Substitutions in a nanobody directed at a STAS domain

The target is a STAS domain-containing protein from Rhodobacterales, and the sequence used may be only one domain of it. The site comprises a helical stretch from Ala45 to Arg56, the nearby loop residue Arg42, and the segment from Arg80 to Asp84, where a helix gives way to a loop.

Target sequence: MPDIHFHALGPGRARSGEDPLIPFLIGARHAPVTISARDVPRLDAHRLQVLLVAQRQWAADGAEFRLTDLSPGFRDGLERLGLDGDHFDGEVQA

Starting nanobody, 113 residues: DVQLQASGGGSVQAGGSLRLSCVASQNIDSFDVMGWYRQVPGSQRERVALILLGITIYAGSVEGRFTISRDNAKNSIYLQMNNLKPEDSAVYYCRATDDLSYWGQGTQVTVSS

Numbering is sequential along each chain and follows no antibody scheme. All structures and binding outcomes here are computed, not measured. Each candidate is made from the running best, initially the starting nanobody, and compared with it. Substituted residues always belong to the binder.

(1) Isoleucine in place of Leu53, in CDR2, is predicted to weaken binding. Leucine lies against target Ala45, His46 and Gln49, whereas isoleucine retains only the backbone hydrogen bond to Gln49. Binder Gly54 and Ile55 gain contacts with the same helix, but binder Leu52 loses target Leu48, and the gains apparently fall short of the losses. The starting nanobody remains the running best.

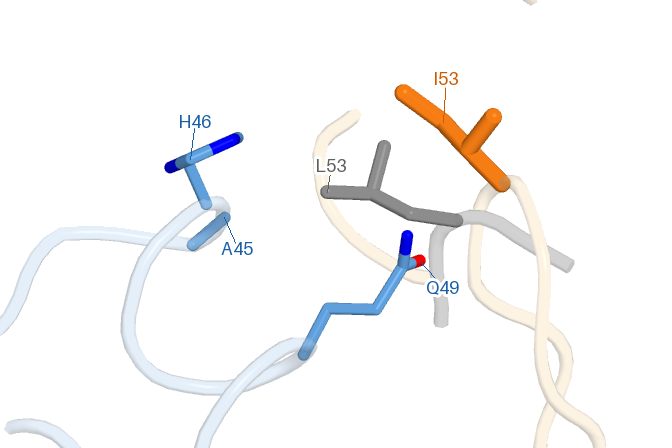
Isoleucine in place of Leu53 beside target Ala45, His46 and Gln49, with the old side chain gray, the new one orange and target residues blue. Dashes in these pictures mark polar contacts in a single prediction; the text follows the consensus of the predictions, so the two can differ.

(2) If the binder acquires valine in place of Ile57, in CDR2, the complex is predicted to be more stable. Both side chains touch target Leu83, so the contacts do not explain the gain. Val57 is carried forward.

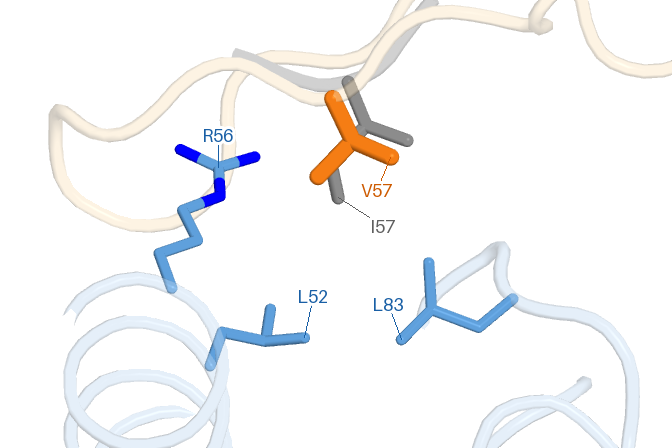
Valine in place of Ile57, with target Leu52, Arg56 and Leu83.

(3) This candidate carries isoleucine in place of both Leu52 and Leu53, in CDR2, and outperforms the running best in predicted binding. Ile52 keeps target Leu48 and exchanges Gln49 for Leu83, bridging hydrophobic residues from both parts of the site. Ile53 now lies along Ala45, His46 and Gln49, while the backbone hydrogen bond to Gln49 passes to binder Gly54, and binder Ile55 reaches target Arg56. The contrast with candidate 1 suggests that the fit of Ile53 depends on its neighbors, although Ile52 is not tested alone. Both isoleucines are carried forward.

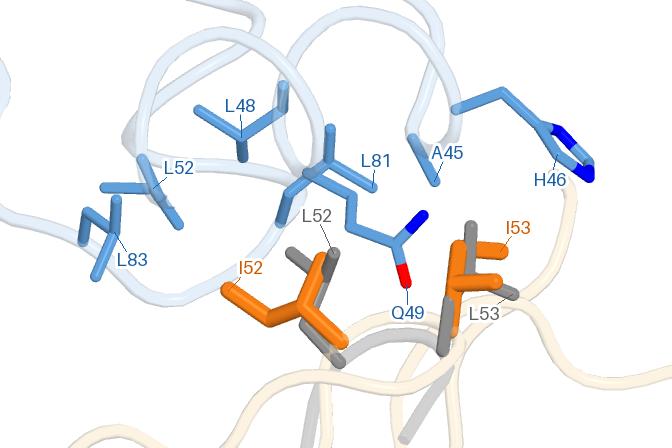
Isoleucine in place of Leu52 and Leu53, with target Ala45, His46, Leu48, Gln49, Leu52, Leu81 and Leu83.

(4) Once leucine is placed at Asp32 in CDR1 and proline at Asp98 in CDR3, the binder is expected to grip the target far more loosely than the running best does. Asp32 touches target Ala45 and Asp98 only grazes Arg80, but the candidate has no reliable modelled position on the target. Lost negative charge or a constrained CDR3 backbone could be responsible. Neither substitution is kept.

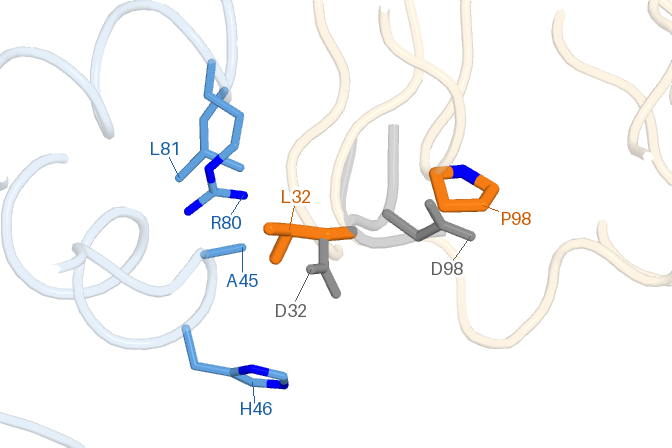
Leucine in place of Asp32 and proline in place of Asp98, overlaid on the earlier pose, with target Ala45, His46, Arg80 and Leu81.

(5) Phenylalanine in place of Ile52, with threonine in place of Gly54, is expected to weaken the complex. Phe52 keeps target Leu48 but trades Leu83 for Gln49. New hydrogen bonds reach Gln49 from Thr54 and the Ile53 backbone, and binder Asp32 forms a salt bridge with target Arg80. However, Ile53 no longer rests against the helix, and the polar gains seem not to repay the lost packing. The pair is discarded.

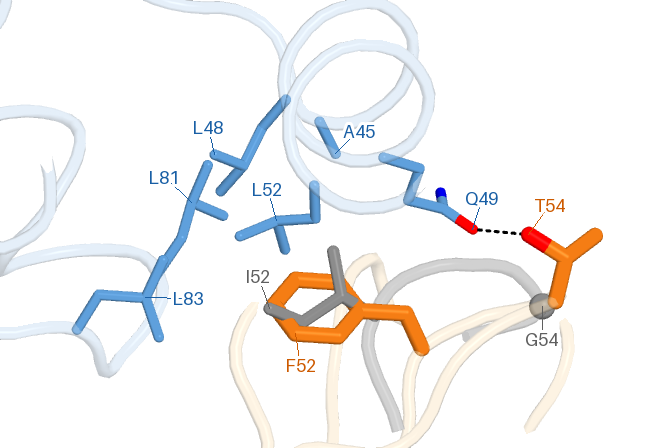
Phenylalanine in place of Ile52 and threonine in place of Gly54, with target Ala45, Leu48, Gln49, Leu52, Leu81 and Leu83.

(6) With glutamine in place of Ile53 and tryptophan in place of CDR3 Asp99, the binder is predicted to fall far behind the running best. Gln53 keeps target Ala45 and Gln49 but loses His46. Asp99 forms a salt bridge with target Arg42, which the uncharged tryptophan only brushes. A new bridge from binder Asp32 to target Arg80 apparently does not compensate, and neither substitution is retained.

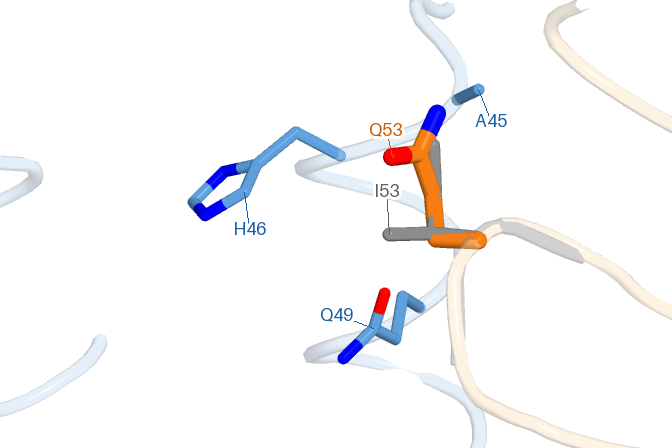
Glutamine in place of Ile53, with target Ala45, His46 and Gln49.

(7) Methionine in place of CDR2 Leu50, with aspartate in place of CDR3 Thr97, is predicted to weaken binding greatly. Leu50 sits against target Gly82 and Thr97 is in marginal contact with Arg80, while the candidate cannot be placed with confidence. Glycine exposes the target backbone to close approach, which may make the shape of residue 50 important, but the aspartate could equally be at fault. Both are dropped.

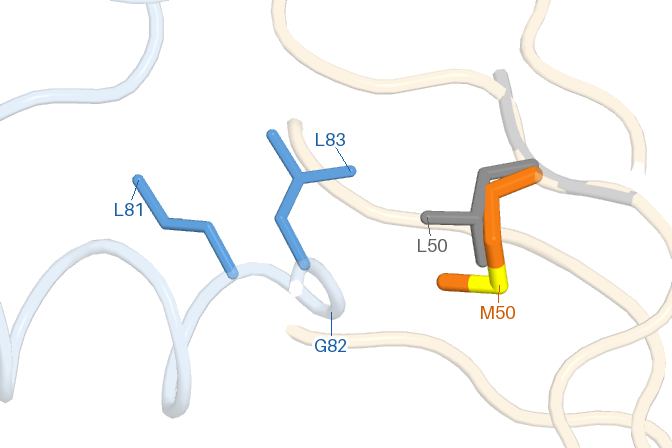
Methionine in place of Leu50, overlaid on the earlier pose, with target Leu81, Gly82 and Leu83.

(8) Assuming tyrosine in place of CDR1 Val33 and threonine in place of Ile52, the modelled complex is far less stable. Val33 meets target Leu81 and Ile52 spans Leu48 and Leu83, but no dependable binding geometry emerges after substitution. Tyrosine may crowd this hydrophobic patch, and threonine may cover too little of it. The running best stands.

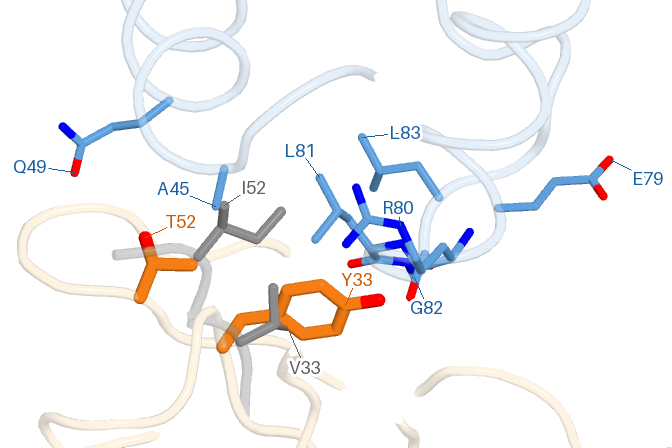
Tyrosine in place of Val33 and threonine in place of Ile52, overlaid on the earlier pose, with target Ala45, Gln49 and Glu79 through Leu83.

(9) The binder carrying asparagine in place of Ile53 underperforms the running best in predicted binding. Contact along target Ala45, His46 and Gln49 gives way to a backbone hydrogen bond to Gln49, and binder Gly54 loses its own bond to that residue. Target Leu83 passes from binder Ile52 to Leu50. A short polar side chain seems a poor cover for this helix surface, and Ile53 stays.

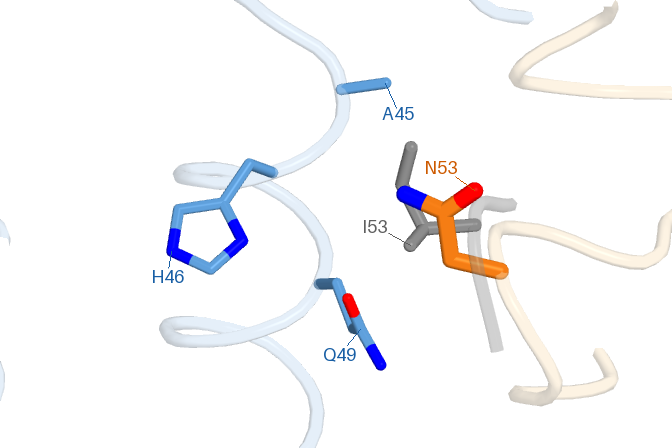
Asparagine in place of Ile53, with target Ala45, His46 and Gln49.

(10) Once methionine replaces CDR2 Ile55 and asparagine replaces CDR3 Arg95, the predicted grip is far looser than that of the running best. Ile55 nestles among target Gln49, Leu52, Val53 and Arg56, and Arg95 donates a hydrogen bond to the backbone of target Arg80. The candidate's placement is uncertain, so the loss cannot be traced to the more flexible methionine or the shorter asparagine. Neither is adopted.

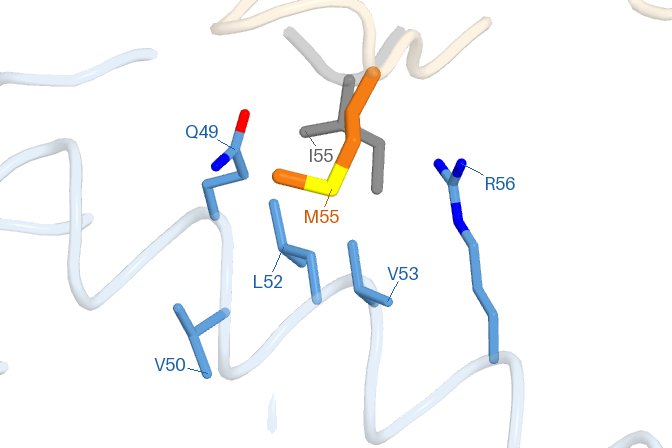
Methionine in place of Ile55, overlaid on the earlier pose, with target Gln49, Val50, Leu52, Val53 and Arg56.

(11) Arginine in place of CDR2 Thr56, with isoleucine in place of Thr97, is expected to strengthen the complex. Residue 56 makes the same backbone hydrogen bond to target Arg56 with either side chain. Where Thr97 only skims target Arg80, Ile97 settles against both Arg80 and Leu81. Binder framework residue Tyr37 gains a hydrogen bond to the backbone of target Gly82, while binder Arg95 loses its bond to Arg80. Added nonpolar contact is a plausible cause, though neither substitution is isolated. Both are carried forward.

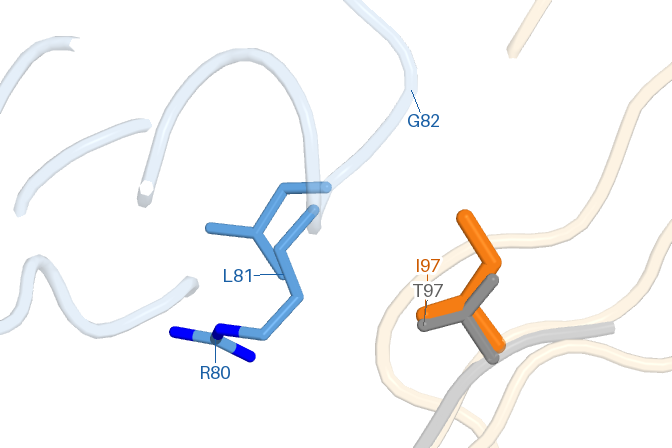
Isoleucine in place of Thr97, with target Arg80, Leu81 and Gly82.

(12) With tryptophan in place of Ile52, the binder is predicted to trail the running best by a wide margin. Isoleucine fits between target Leu48 and Leu83, whereas the tryptophan candidate has no trustworthy docked arrangement. The indole ring is probably too large for that space, in keeping with the setback in the phenylalanine-containing candidate 5. Ile52 is retained.

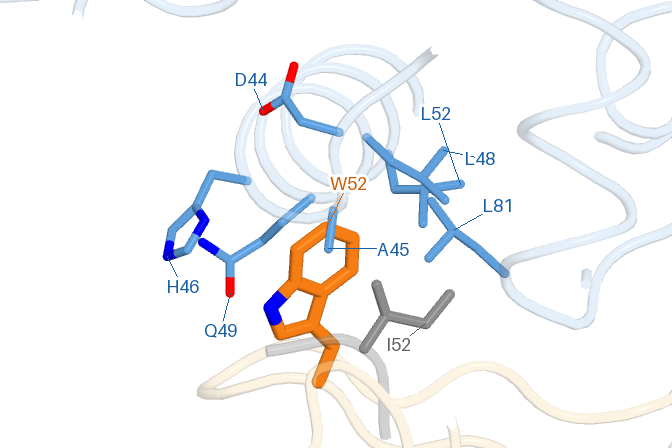
Tryptophan in place of Ile52, overlaid on the earlier pose, with target Asp44, Ala45, His46, Leu48, Gln49, Leu52 and Leu81.

(13) Serine in place of Leu50, with threonine in place of Val57, is predicted to weaken binding substantially. Serine hardly reaches target Gly82, which leucine covers. Thr57 does contact target Leu83, which Val57 by now only grazes, along with Leu52 and Arg56. Elsewhere, binder Tyr37, Ile55 and Asp99 lose their links to target Gly82, Arg56 and Arg42, respectively, suggesting a loosening across the interface. The pair is set aside.

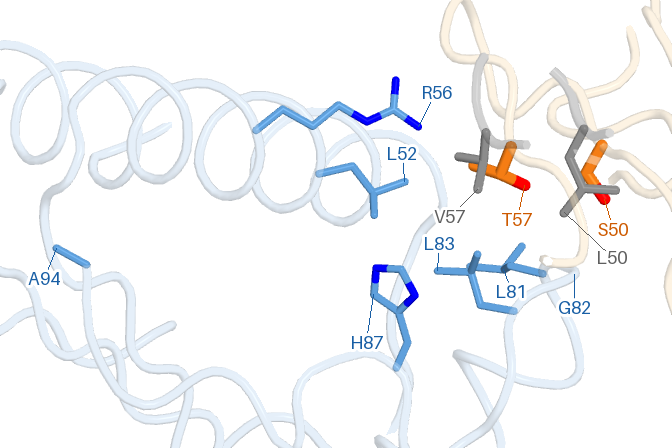
Serine in place of Leu50 and threonine in place of Val57, with target Leu52, Arg56, Leu81, Gly82, Leu83, His87 and Ala94.

(14) If the binder acquires asparagine in place of Ile52 and histidine in place of Ile53, the computed complex is much less stable. The isoleucines together cover target Ala45, His46, Leu48, Gln49 and Leu83, and their replacement leaves the binding mode unresolved. Polar groups are presumably costly to bury on this surface. Both isoleucines stay.

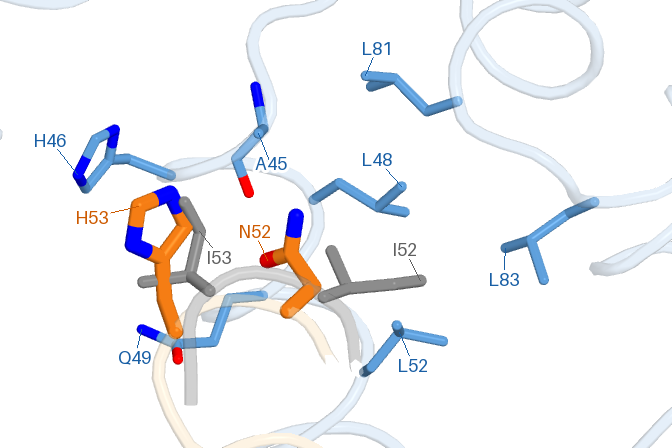
Asparagine in place of Ile52 and histidine in place of Ile53, overlaid on the earlier pose, with target Ala45, His46, Leu48, Gln49, Leu52, Leu81 and Leu83.

(15) The candidate with glycine in place of Ile55 greatly underperforms the running best in predicted binding. It removes the side chain lodged among target Gln49, Leu52, Val53 and Arg56, and no convincing complex is obtained. This single substitution suggests that Ile55 is an anchor, although extra loop flexibility may also contribute. Glycine is not kept.

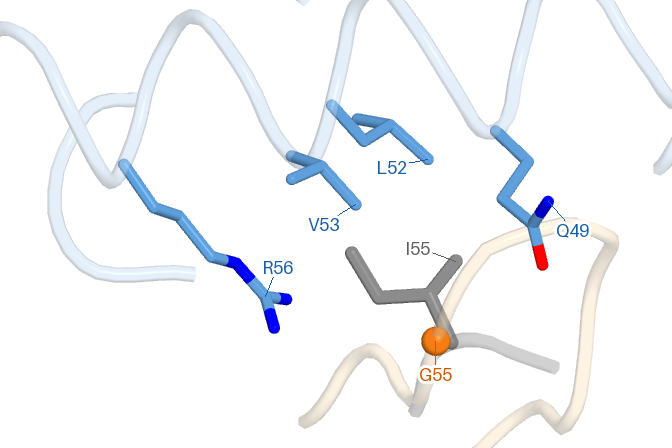
Glycine in place of Ile55, overlaid on the earlier pose, with target Gln49, Leu52, Val53 and Arg56.

(16) Once asparagine replaces Asp32 and lysine replaces Leu50, the binder is expected to hold the target far more loosely. The original residues touch target Ala45 and Gly82, respectively, and the new contacts cannot be assigned reliably. Both changes make the binder more positive near an arginine-bearing site, and lysine also puts a charge where leucine fits closely. Neither is carried forward.

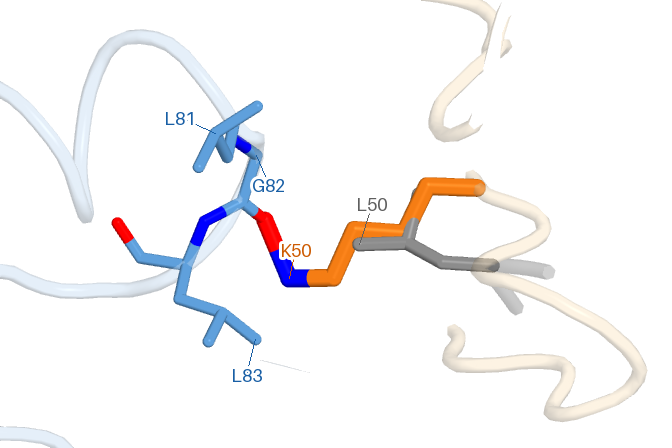
Lysine in place of Leu50, with target Leu81, Gly82 and Leu83.

(17) Arginine in place of Ile97 is expected to weaken the complex severely. Isoleucine leans on target Arg80 and Leu81, while the arginine candidate finds no well-defined position. A long cationic side chain probably suits neither the like charge of Arg80 nor the hydrophobic Leu81. Ile97 remains.

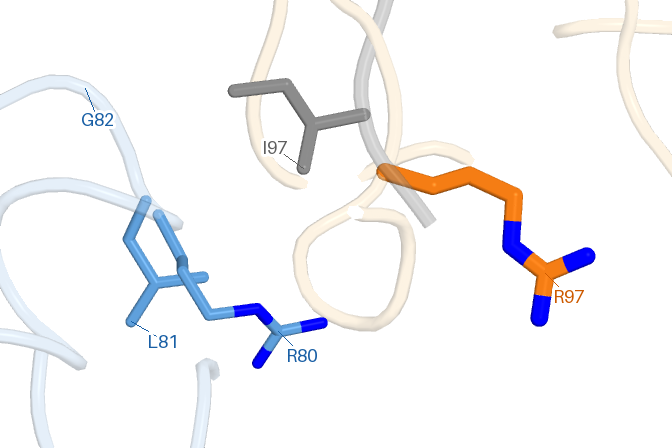
Arginine in place of Ile97, with target Arg80, Leu81 and Gly82.

(18) With asparagine in place of Asp98, the binder is predicted to track the running best closely. Either residue makes only glancing contact with target Arg80, so this charge appears to contribute little. The running best keeps Asp98.

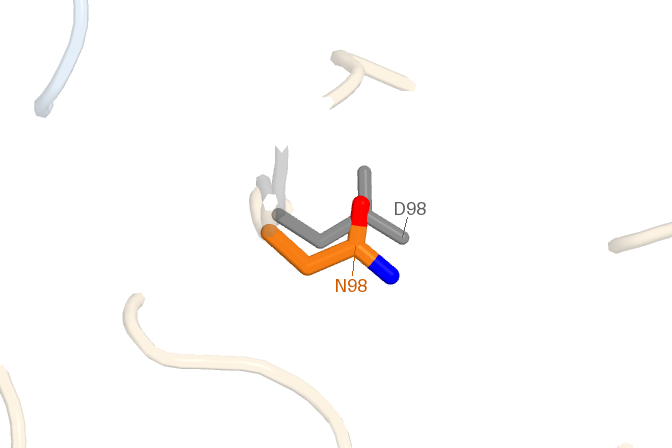
Asparagine in place of Asp98, with no target residue near enough to be drawn.

(19) Arginine in place of both Val33 and Val57 is predicted to weaken binding sharply. Val33 contacts target Leu81, and Val57 lies at the fringe of target Leu52, Arg56 and Leu83. The candidate yields no credible pose, perhaps because large charged side chains are accommodated poorly beside these leucines. Both valines stay.

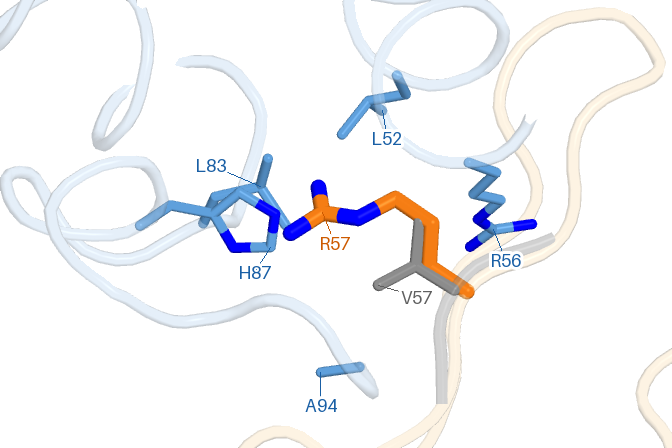
Arginine in place of Val57, overlaid on the earlier pose, with target Leu52, Arg56, Leu83, His87 and Ala94.

The overall best is candidate 11, which differs from the start by Ile52, Ile53, Arg56, Val57 and Ile97. It is predicted to bind far better than the starting nanobody, and its interface is modelled with confidence.

Final sequence: DVQLQASGGGSVQAGGSLRLSCVASQNIDSFDVMGWYRQVPGSQRERVALIIIGIRVYAGSVEGRFTISRDNAKNSIYLQMNNLKPEDSAVYYCRAIDDLSYWGQGTQVTVSS

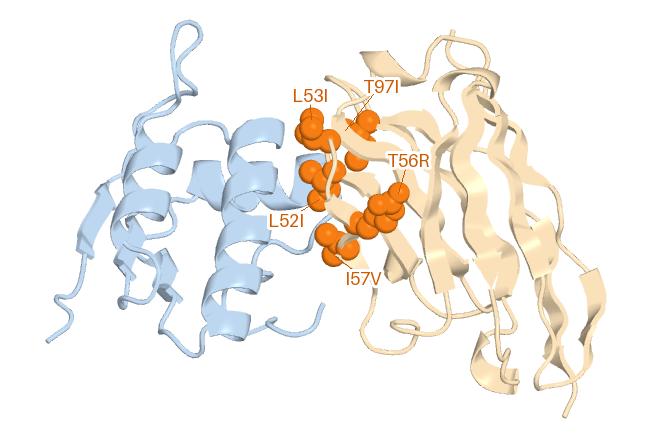
The whole final complex, with the target pale blue, the binder pale orange and side chains that differ from the start as orange spheres.

Against this target, the predictions favor a core of branched aliphatic side chains. In CDR2, Ile52 bridges target Leu48 and Leu83, Ile53 covers Ala45, His46 and Gln49, and Ile55 fills the surface formed by Gln49, Leu52, Val53 and Arg56. Binder Val33, Leu50 and Ile97 meet the target segment from Arg80 to Gly82, and valine is preferred to isoleucine at binder position 57. The evidence for Val33 and Leu50 comes only from paired substitutions.

Polar contacts surround this core in the favored model. The backbones of binder Gly54 and Arg56 bond to target Gln49 and Arg56, and framework Tyr37 and Arg47 bond to the backbone of target Gly82. Salt bridges join binder Arg47 to target Asp84 and binder Asp99 to target Arg42, whereas the charge at binder position 98 appears dispensable. The predictions argue against aromatic bulk at binder position 52, polar side chains at 52 or 53, removal of the side chain at 55, positive charge at 97, and new hydrogen bonds gained at the expense of close nonpolar contact.